Researcher: The site is a stretch of beta sheet and adjoining loops where small and nonpolar residues lie among acids and bases, so a binder must cover the surface while matching a mixed pattern of charges. The target is a fluoroacetyl-CoA-specific thioesterase-like domain-containing protein from Actinomycetota.

Target sequence: MTVETGMRGEATLVVTEADTACALGSGDIDVLGTPRLIALCEEATMAALVGSLEANSSSVGMRIRVDHLQPTPVGAQVSAEATLEKIDGRRLTFTVSVSDSGGLVAAGKITRVLIDRDKFMGKCCSTN

Starting minibinder: GFDLLAWVRRQRPKTFQEFIDVMKEGLRRAWQAAGDDGDAEEAARREFIRVYFEERAAFLAAHQ

Co-folded model of the target and the binder:
């Protein structure tokens, strides 16, 4: 396990109709939906961890504290960045931001929890 | 603690992209300074949002 603070990841999205609040059922406006923006931030946190985890290890989202500051229209490109700031046992805390050509779209923190794949899925699925 | 506004102004960004990069780094520094203190973390979040919009407006006005 070679997880270190300072690790960075990125993820980019060109917004489509499928990514809108209307399409996701999280609102009735045709702009980038907050659920999709949050997923993009999580993609960036996953990218930060690429090559740093053992094969049987992964991570899951635990806490998301993100302010969605500006709307983004269909056709625009947004980029999310994540930096690993803190390691507290199995908890990994990232600073995340999302930007487009007009500036910051979102900013916040995401906590992920390191897991063993088999243990996690066993606990989830075996208890019905 | 960490004075986000003073820090941002000392960076003297010349382009809008540089300004955005400064703000992204400022956010990281502000939260690092807040540490594990939930009240300090929330205060840093509120301060960041305020500083970002105020300094963005000032930057755009100065670089018309």
């Amino acid at each position: 396990m070679t997880v270190e603070t300072g690790m960075r990841g990125e993820a980019t999205l060109v917004v489509t109709e499928a990514d809108t609040a209307c399409a996701l059922g999280s609102g009735d406006i045709d702009v980038l939906g907050t659920p999709r923006l949050i997923a993009l931030c999580e993609e960036a946190t996953m990218a930060a961890l690429v090559g740093s985890l053992e094969a049987n290890s992964s991570s899951v989202g635990m806490r998301i504290r993100v302010d969605h500051l500006q709307p983004t229209p269909v056709g625009a490109q947004v980029s999310a960045e994540a930096t690993l700031e803190k390691i507290d046992g199995r908890r990994l805390t990232f600073t995340v931001s999302v930007s487009d050509s007009g500036g910051l779209v979102a900013a916040g923190k995401i906590t992920r929890v390191l897991i063993d794949r088999d243990k996690f899925m066993g606990k989830c699925c075996s208890t019905n | 603690g960490f004075d986000l506004l003073a820090w941002v102004r000392r960076q003297r960004p010349k382009t809008f992209q540089e300004f955005i990069d400064v703000m992204k780094e400022g956010l990281r520094r502000a939260w690092q300074a807040a540490g594990d203190d939930g009240d300090a973390e929330e205060a840093a979040r509120r301060e960041f949002i305020r500083v970002y919009f105020e300094e963005r407006a000032a930057f755009l006005a100065a670089h018309q």

Modeller: The binder meets the site with helices 2 and 3 and the loop between them. It has 64 residues, so numbers from 65 upward belong to the target, and lower ones to the binder unless I say otherwise. All structures and binding effects here come from prediction, with no laboratory measurement behind them. Each design is compared with its parent, the best so far.

Researcher: What happens with L27M in helix 2 and R56K in helix 3?

Modeller: The pair is favored by the calculation and becomes the parent. Leu27 rests against Thr95, whereas the more flexible Met27 reaches Ala107. Lys56 keeps arginine's hydrogen bond to the Gly102 backbone. The visible change is at position 27, but either substitution could contribute.

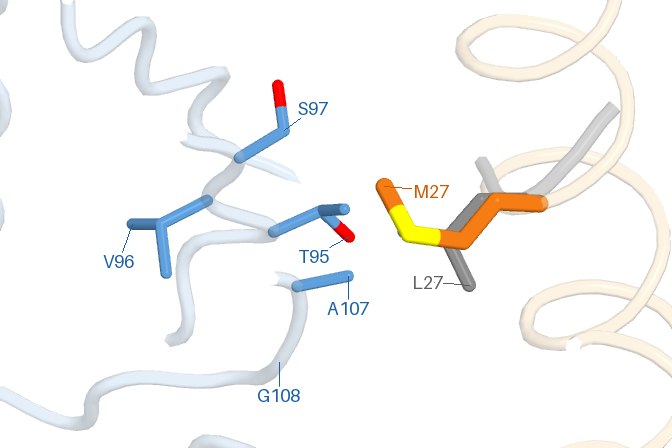
L27M near the target's Thr95 and Ala107, with the old side chain gray, the new one orange and target residues blue. Each close-up shows one of several predicted models, with close polar atoms joined by dashes; the description keeps to bonds found in a majority of the models.

Researcher: And I20V in helix 2 with E41D in helix 3?

Modeller: This design comes out ahead in the prediction, and both substitutions carry forward. Position 20 shifts its contact from Gly103 to Leu104, while Asp41 retains the salt bridges to Arg65 and Lys109. A shorter acid may sacrifice less freedom in making them.

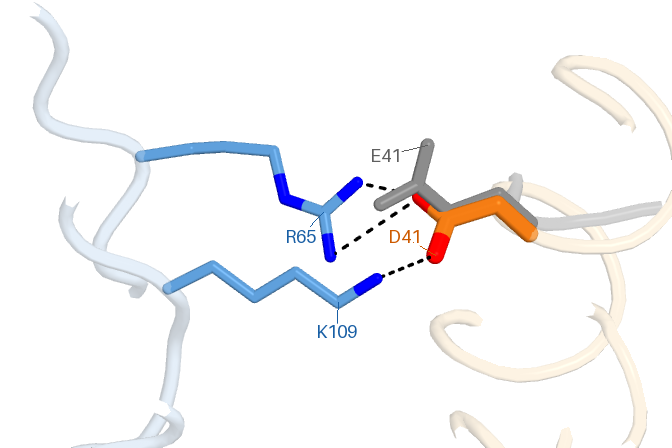
E41D beside the target's Arg65 and Lys109.

Researcher: How about F16M and R28E, both in helix 2?

Modeller: They are expected to hurt. Phe16 covers Gly102 and Gly103, but methionine reaches only Gly102. Glu28 gains a salt bridge to the target's Arg8, yet puts negative charge beside Glu85, arginine's former partner, which is probably a poor trade.

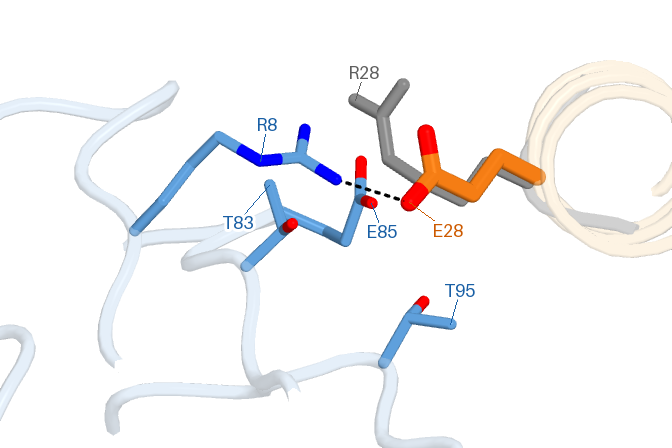
R28E with the target's Arg8 and Glu85.

Researcher: What of R28D with Y52L in helix 3?

Modeller: It is strongly disfavored by the calculation. No reliable placement emerges, so the new contacts are unknown. The substitutions remove the arginine that pairs with Glu85 and the tyrosine that lies against Leu104 and hydrogen-bonds to its backbone.

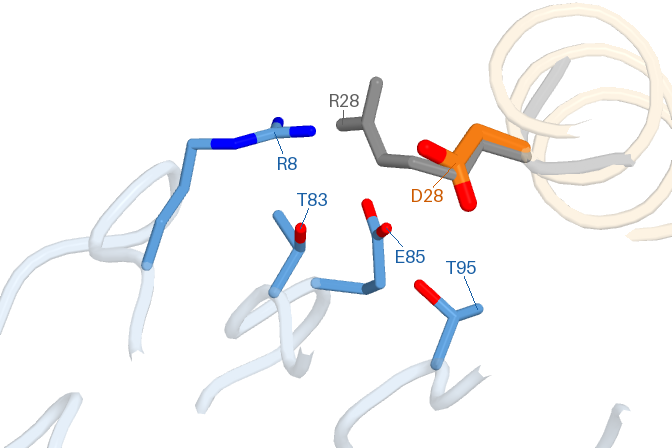
R28D laid onto the parent's pose, near the target's Arg8 and Glu85.

Researcher: Suppose we take W31F in helix 2 and F48M in helix 3?

Modeller: That underperforms in silico. Phe31 keeps tryptophan's contacts with Thr95, Gly108 and Lys109. Phe48 sits against Leu104, whereas Met48 only grazes Leu104 and Ala107, so losing that ring is the likelier cost.

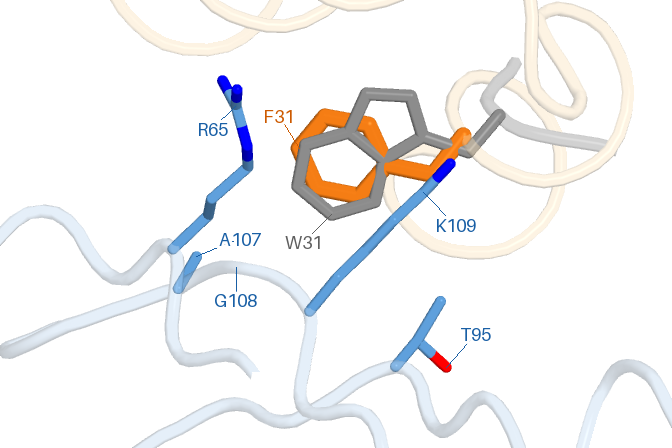
W31F against the target's Thr95, Gly108 and Lys109.

Researcher: And F16N with W31M?

Modeller: The design comes out behind in the prediction. Small, polar Asn16 leaves the glycines and merely brushes Ser101. Met31 keeps Gly108 and Lys109 and adds a backbone hydrogen bond to the latter, but loses Thr95. Reduced aromatic coverage may outweigh the added bonding.

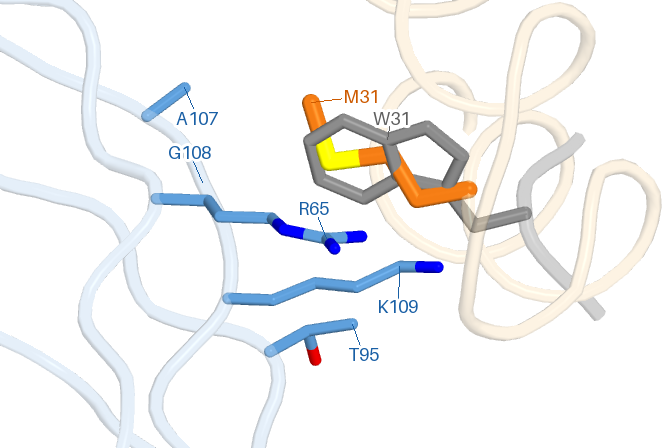
W31M near the target's Thr95, Gly108 and Lys109.

Researcher: What about F16L with R45W in helix 3?

Modeller: They are predicted to diminish binding sharply. Trp45 hydrogen-bonds to Asp67 and touches Ala107 and Gly108, but a neutral ring cannot reproduce arginine's salt bridge to Asp67. Leu16 also loses Gly103. The new packing apparently fails to compensate.

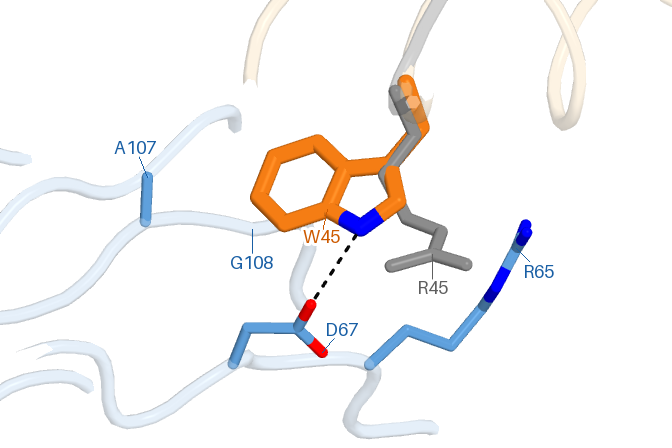
R45W with the target's Arg65, Asp67, Ala107 and Gly108.

Researcher: How does K24L in helix 2 fare with D41Y?

Modeller: It is disfavored by the calculation. Lys24's salt bridge to Glu81 and hydrogen bond to Ser99 disappear, as do Asp41's salt bridges. The binder sits differently, with Leu24 against Leu69, Gln70 and Leu104, and Tyr41 bonding to Glu81. The original charges may help set its orientation.

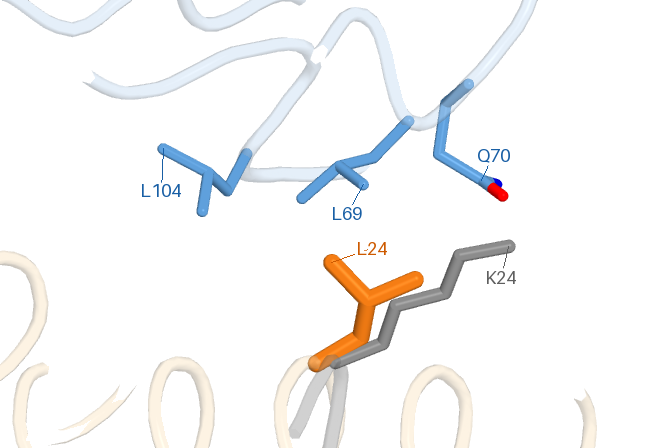
K24L with the parent laid onto the new pose, near the target's Leu69, Gln70 and Leu104.

Researcher: And F16I with I49V in helix 3?

Modeller: This pair is expected to hurt. Both side chains shrink: position 16 keeps Gly102 but loses Gly103, and position 49 keeps Leu69 but loses Asp67. Phe53 also parts from Gln70, suggesting thinner coverage there despite gains elsewhere.

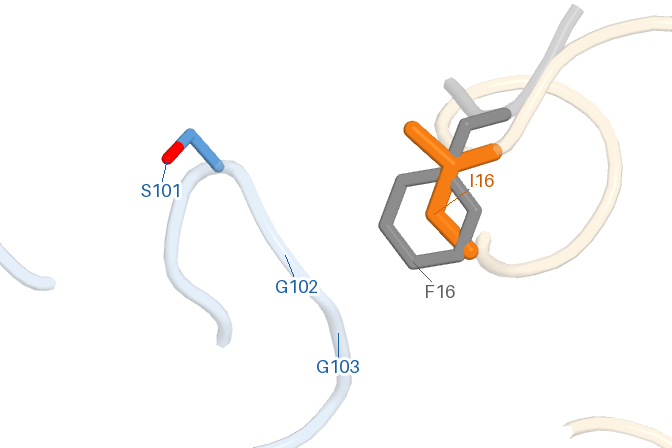
F16I beside the target's Ser101, Gly102 and Gly103.

Researcher: What do K24I and R45K do?

Modeller: They come out far behind in the prediction. Ile24 touches Ser97 and Leu104 but cannot make lysine's polar links to Glu81 and Ser99. Lys45 preserves the Asp67 salt bridge, though it loses contact with Arg65. Position 24 looks the likelier cause.

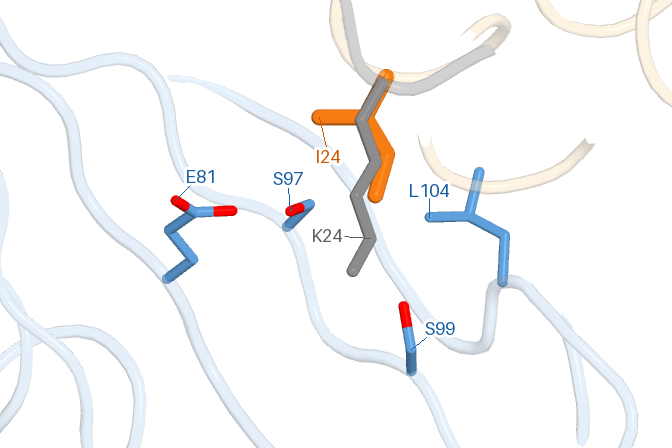
K24I among the target's Glu81, Ser97, Ser99 and Leu104.

Researcher: How about R45V with Y52W?

Modeller: That greatly underperforms in silico. Short, uncharged Val45 scarcely reaches Asp67, so the salt bridge goes. Trp52 lies against Gly103 and Leu104 without tyrosine's hydrogen bond to the backbone. Both lost polar links could matter.

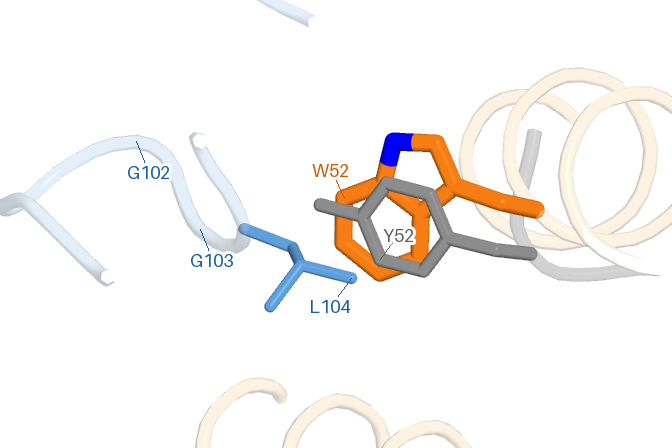
Y52W beside the target's Gly102, Gly103 and Leu104.

Researcher: And F16M with R28N?

Modeller: The calculation strongly disfavors it. Met16 again misses Gly103, and Asn28 exchanges the Glu85 salt bridge for a hydrogen bond to Thr95. Since asparagine is neutral, charge repulsion is unlikely to be the whole explanation for the earlier F16M and R28E result.

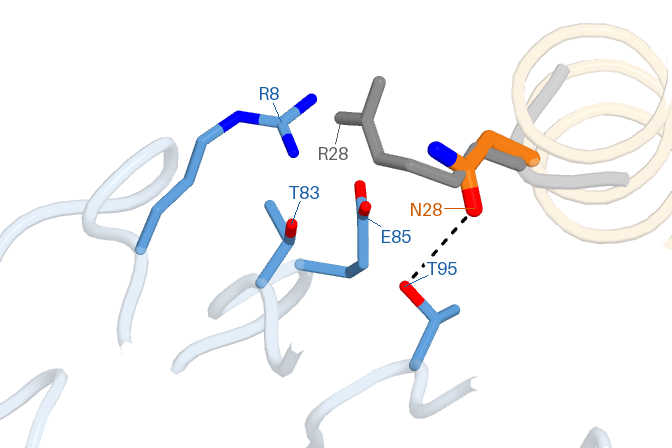
R28N near the target's Thr83, Glu85 and Thr95.

Researcher: What about R28Y with Y52V?

Modeller: This is predicted to diminish binding greatly. Its placement is too uncertain for contacts to explain the result. Chemically, Tyr28 lacks the charge to pair with Glu85, and Val52 has no hydroxyl to offer the Leu104 backbone.

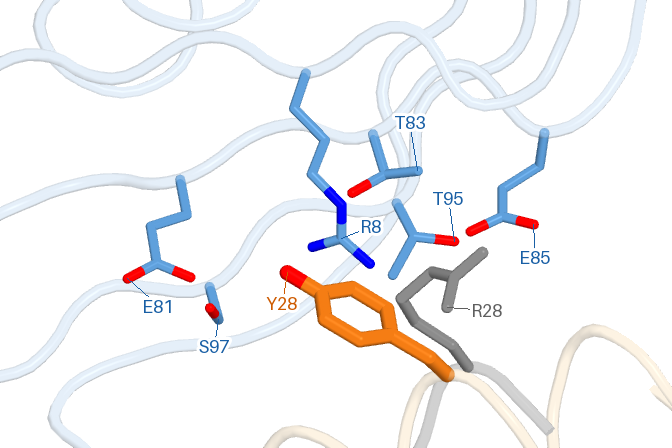
R28Y with the target's Thr83, Glu85 and Thr95.

Researcher: How do F16W and Y52F fare?

Modeller: They fall far behind in the prediction. Trp16 still covers both glycines and Phe52 still meets Leu104, but the hydroxyl's hydrogen bond is gone, along with Lys56's bond to Gly102. That points to bonding with the loop's backbone, although tryptophan's bulk may also cost something.

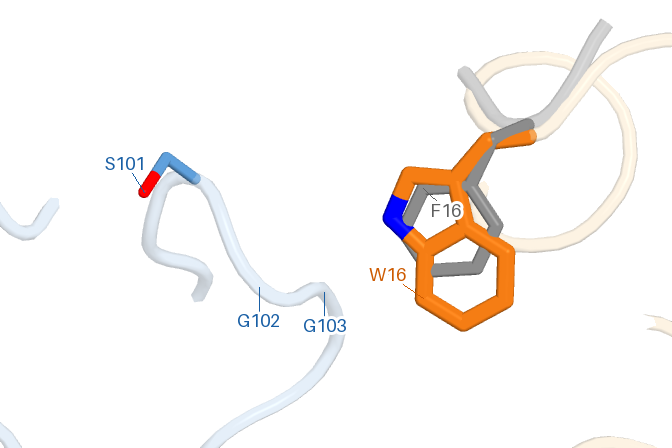
F16W against the target's Ser101, Gly102 and Gly103.

Researcher: And M27F with A43D in helix 3?

Modeller: The pair is expected to hurt considerably. Phe27 adds Thr95 and Gly108 to methionine's Ala107 contact, while Trp31 loses Gly108, so the rings may compete for room. Position 43 makes no lasting target contact either way, though aspartate generally suits helices less than alanine does.

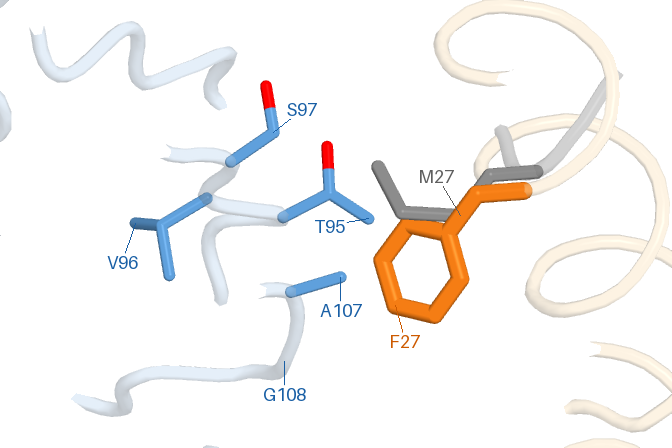
M27F near the target's Thr95, Ala107 and Gly108.

Researcher: What of W31M with D36K in the binder's loop?

Modeller: It underperforms by a wide margin in silico. Met31 retains tryptophan's contacts and adds a backbone hydrogen bond to Lys109. Lys36 gains a salt bridge to Asp88 but brings positive charge next to Lys86, aspartate's former partner. Either that repulsion or the missing ring could be responsible.

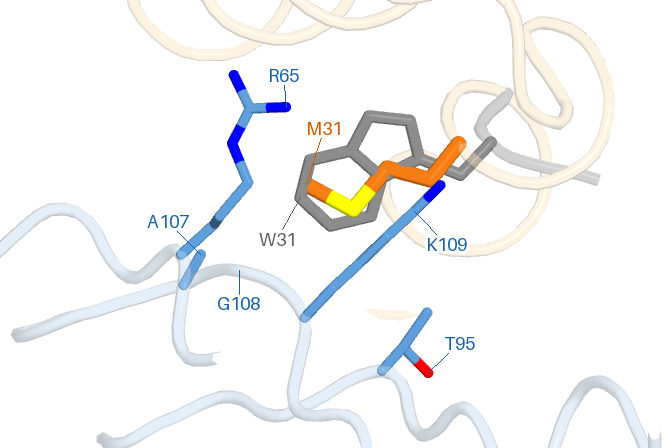
W31M beside the target's Thr95, Gly108 and Lys109.

Researcher: How about W31F with its helix neighbour Q32R?

Modeller: This is predicted to boost binding and becomes the parent. Arg32 turns glutamine's hydrogen bond with Glu85 into a salt bridge. Phe31 trades Thr95 for Ala107 and bonds through its backbone to Lys109, while Met27 spreads over Thr95, Val96 and Ser97. The smaller ring may make room for methionine, but neither substitution is tested alone.

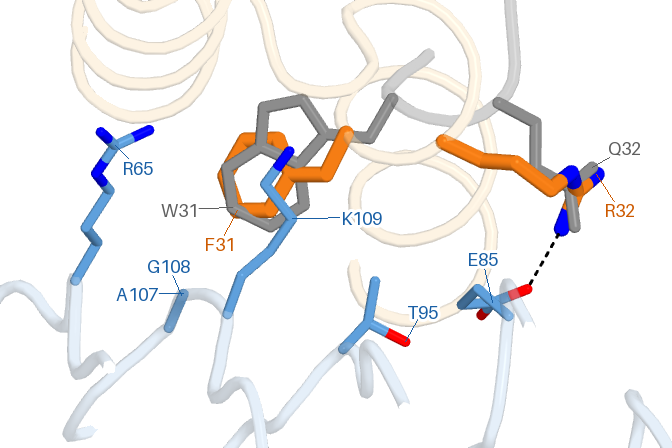
W31F and Q32R with the target's Glu85, Thr95, Ala107 and Lys109.

Researcher: And D41E with F48Y?

Modeller: The design is heavily disfavored by the calculation. Glu41 keeps the salt bridges to Arg65 and Lys109. Tyr48 retains Ala107 but loses Leu104, and Met27 withdraws from Thr95, Val96 and Ser97. A hydroxyl may fit this nonpolar patch poorly, though the longer acid could contribute.

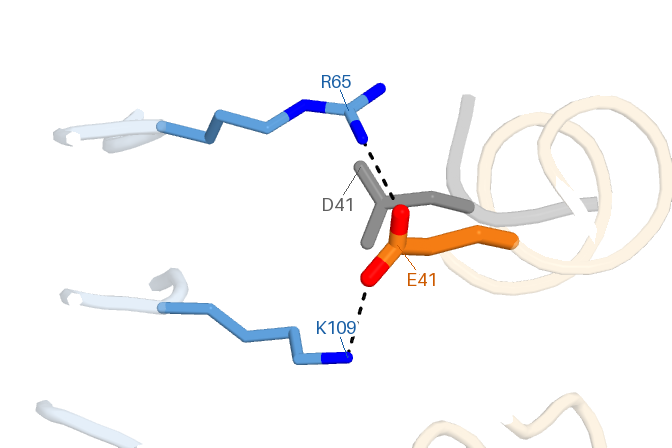
D41E beside the target's Arg65 and Lys109.

Researcher: Which design is best overall?

Modeller: The one carrying I20V, L27M, W31F, Q32R, E41D and R56K. It comes out far ahead of the start in the prediction, with a confidently modelled interface.

Final sequence: GFDLLAWVRRQRPKTFQEFVDVMKEGMRRAFRAAGDDGDADEAARREFIRVYFEEKAAFLAAHQ

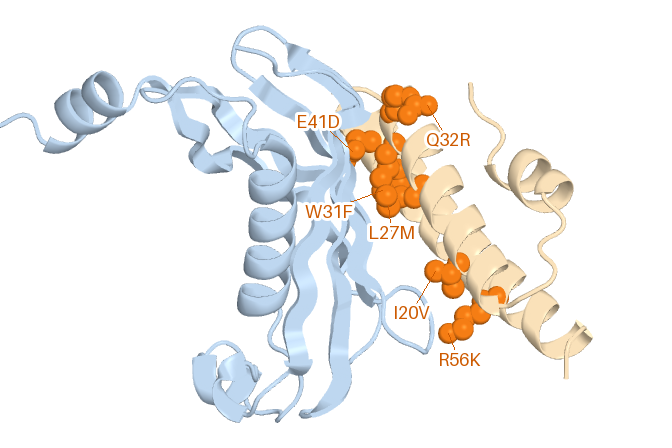
The final complex, with the target pale blue, the binder pale orange and side chains that differ from the start as orange spheres.

Researcher: What does this target want from a binder?

Modeller: Because substitutions come in pairs, preferences at single positions are inferences. The predictions favor matched charges: Lys24 for the target's Glu81, Arg28 and Arg32 for Glu85, Arg45 for Asp67, Asp36 for Lys86, and Asp41 for Arg65 and Lys109.

Between those charges, they favor flexible Met27 and aromatic Phe31 over the strands, Phe48 against Leu104 and Ala107, and nonpolar Ile49 and Phe53 by Leu69. At the target's glycine loop, they favor Phe16's flat ring, with Tyr52 and Lys56 supplying hydrogen bonds to the backbone.

They argue against neutralizing or reversing the paired charges, replacing Phe16 or Phe48, and removing Tyr52's hydroxyl. Extra bulk is no dependable remedy, since designs can gain contacts and still come out far behind in the prediction.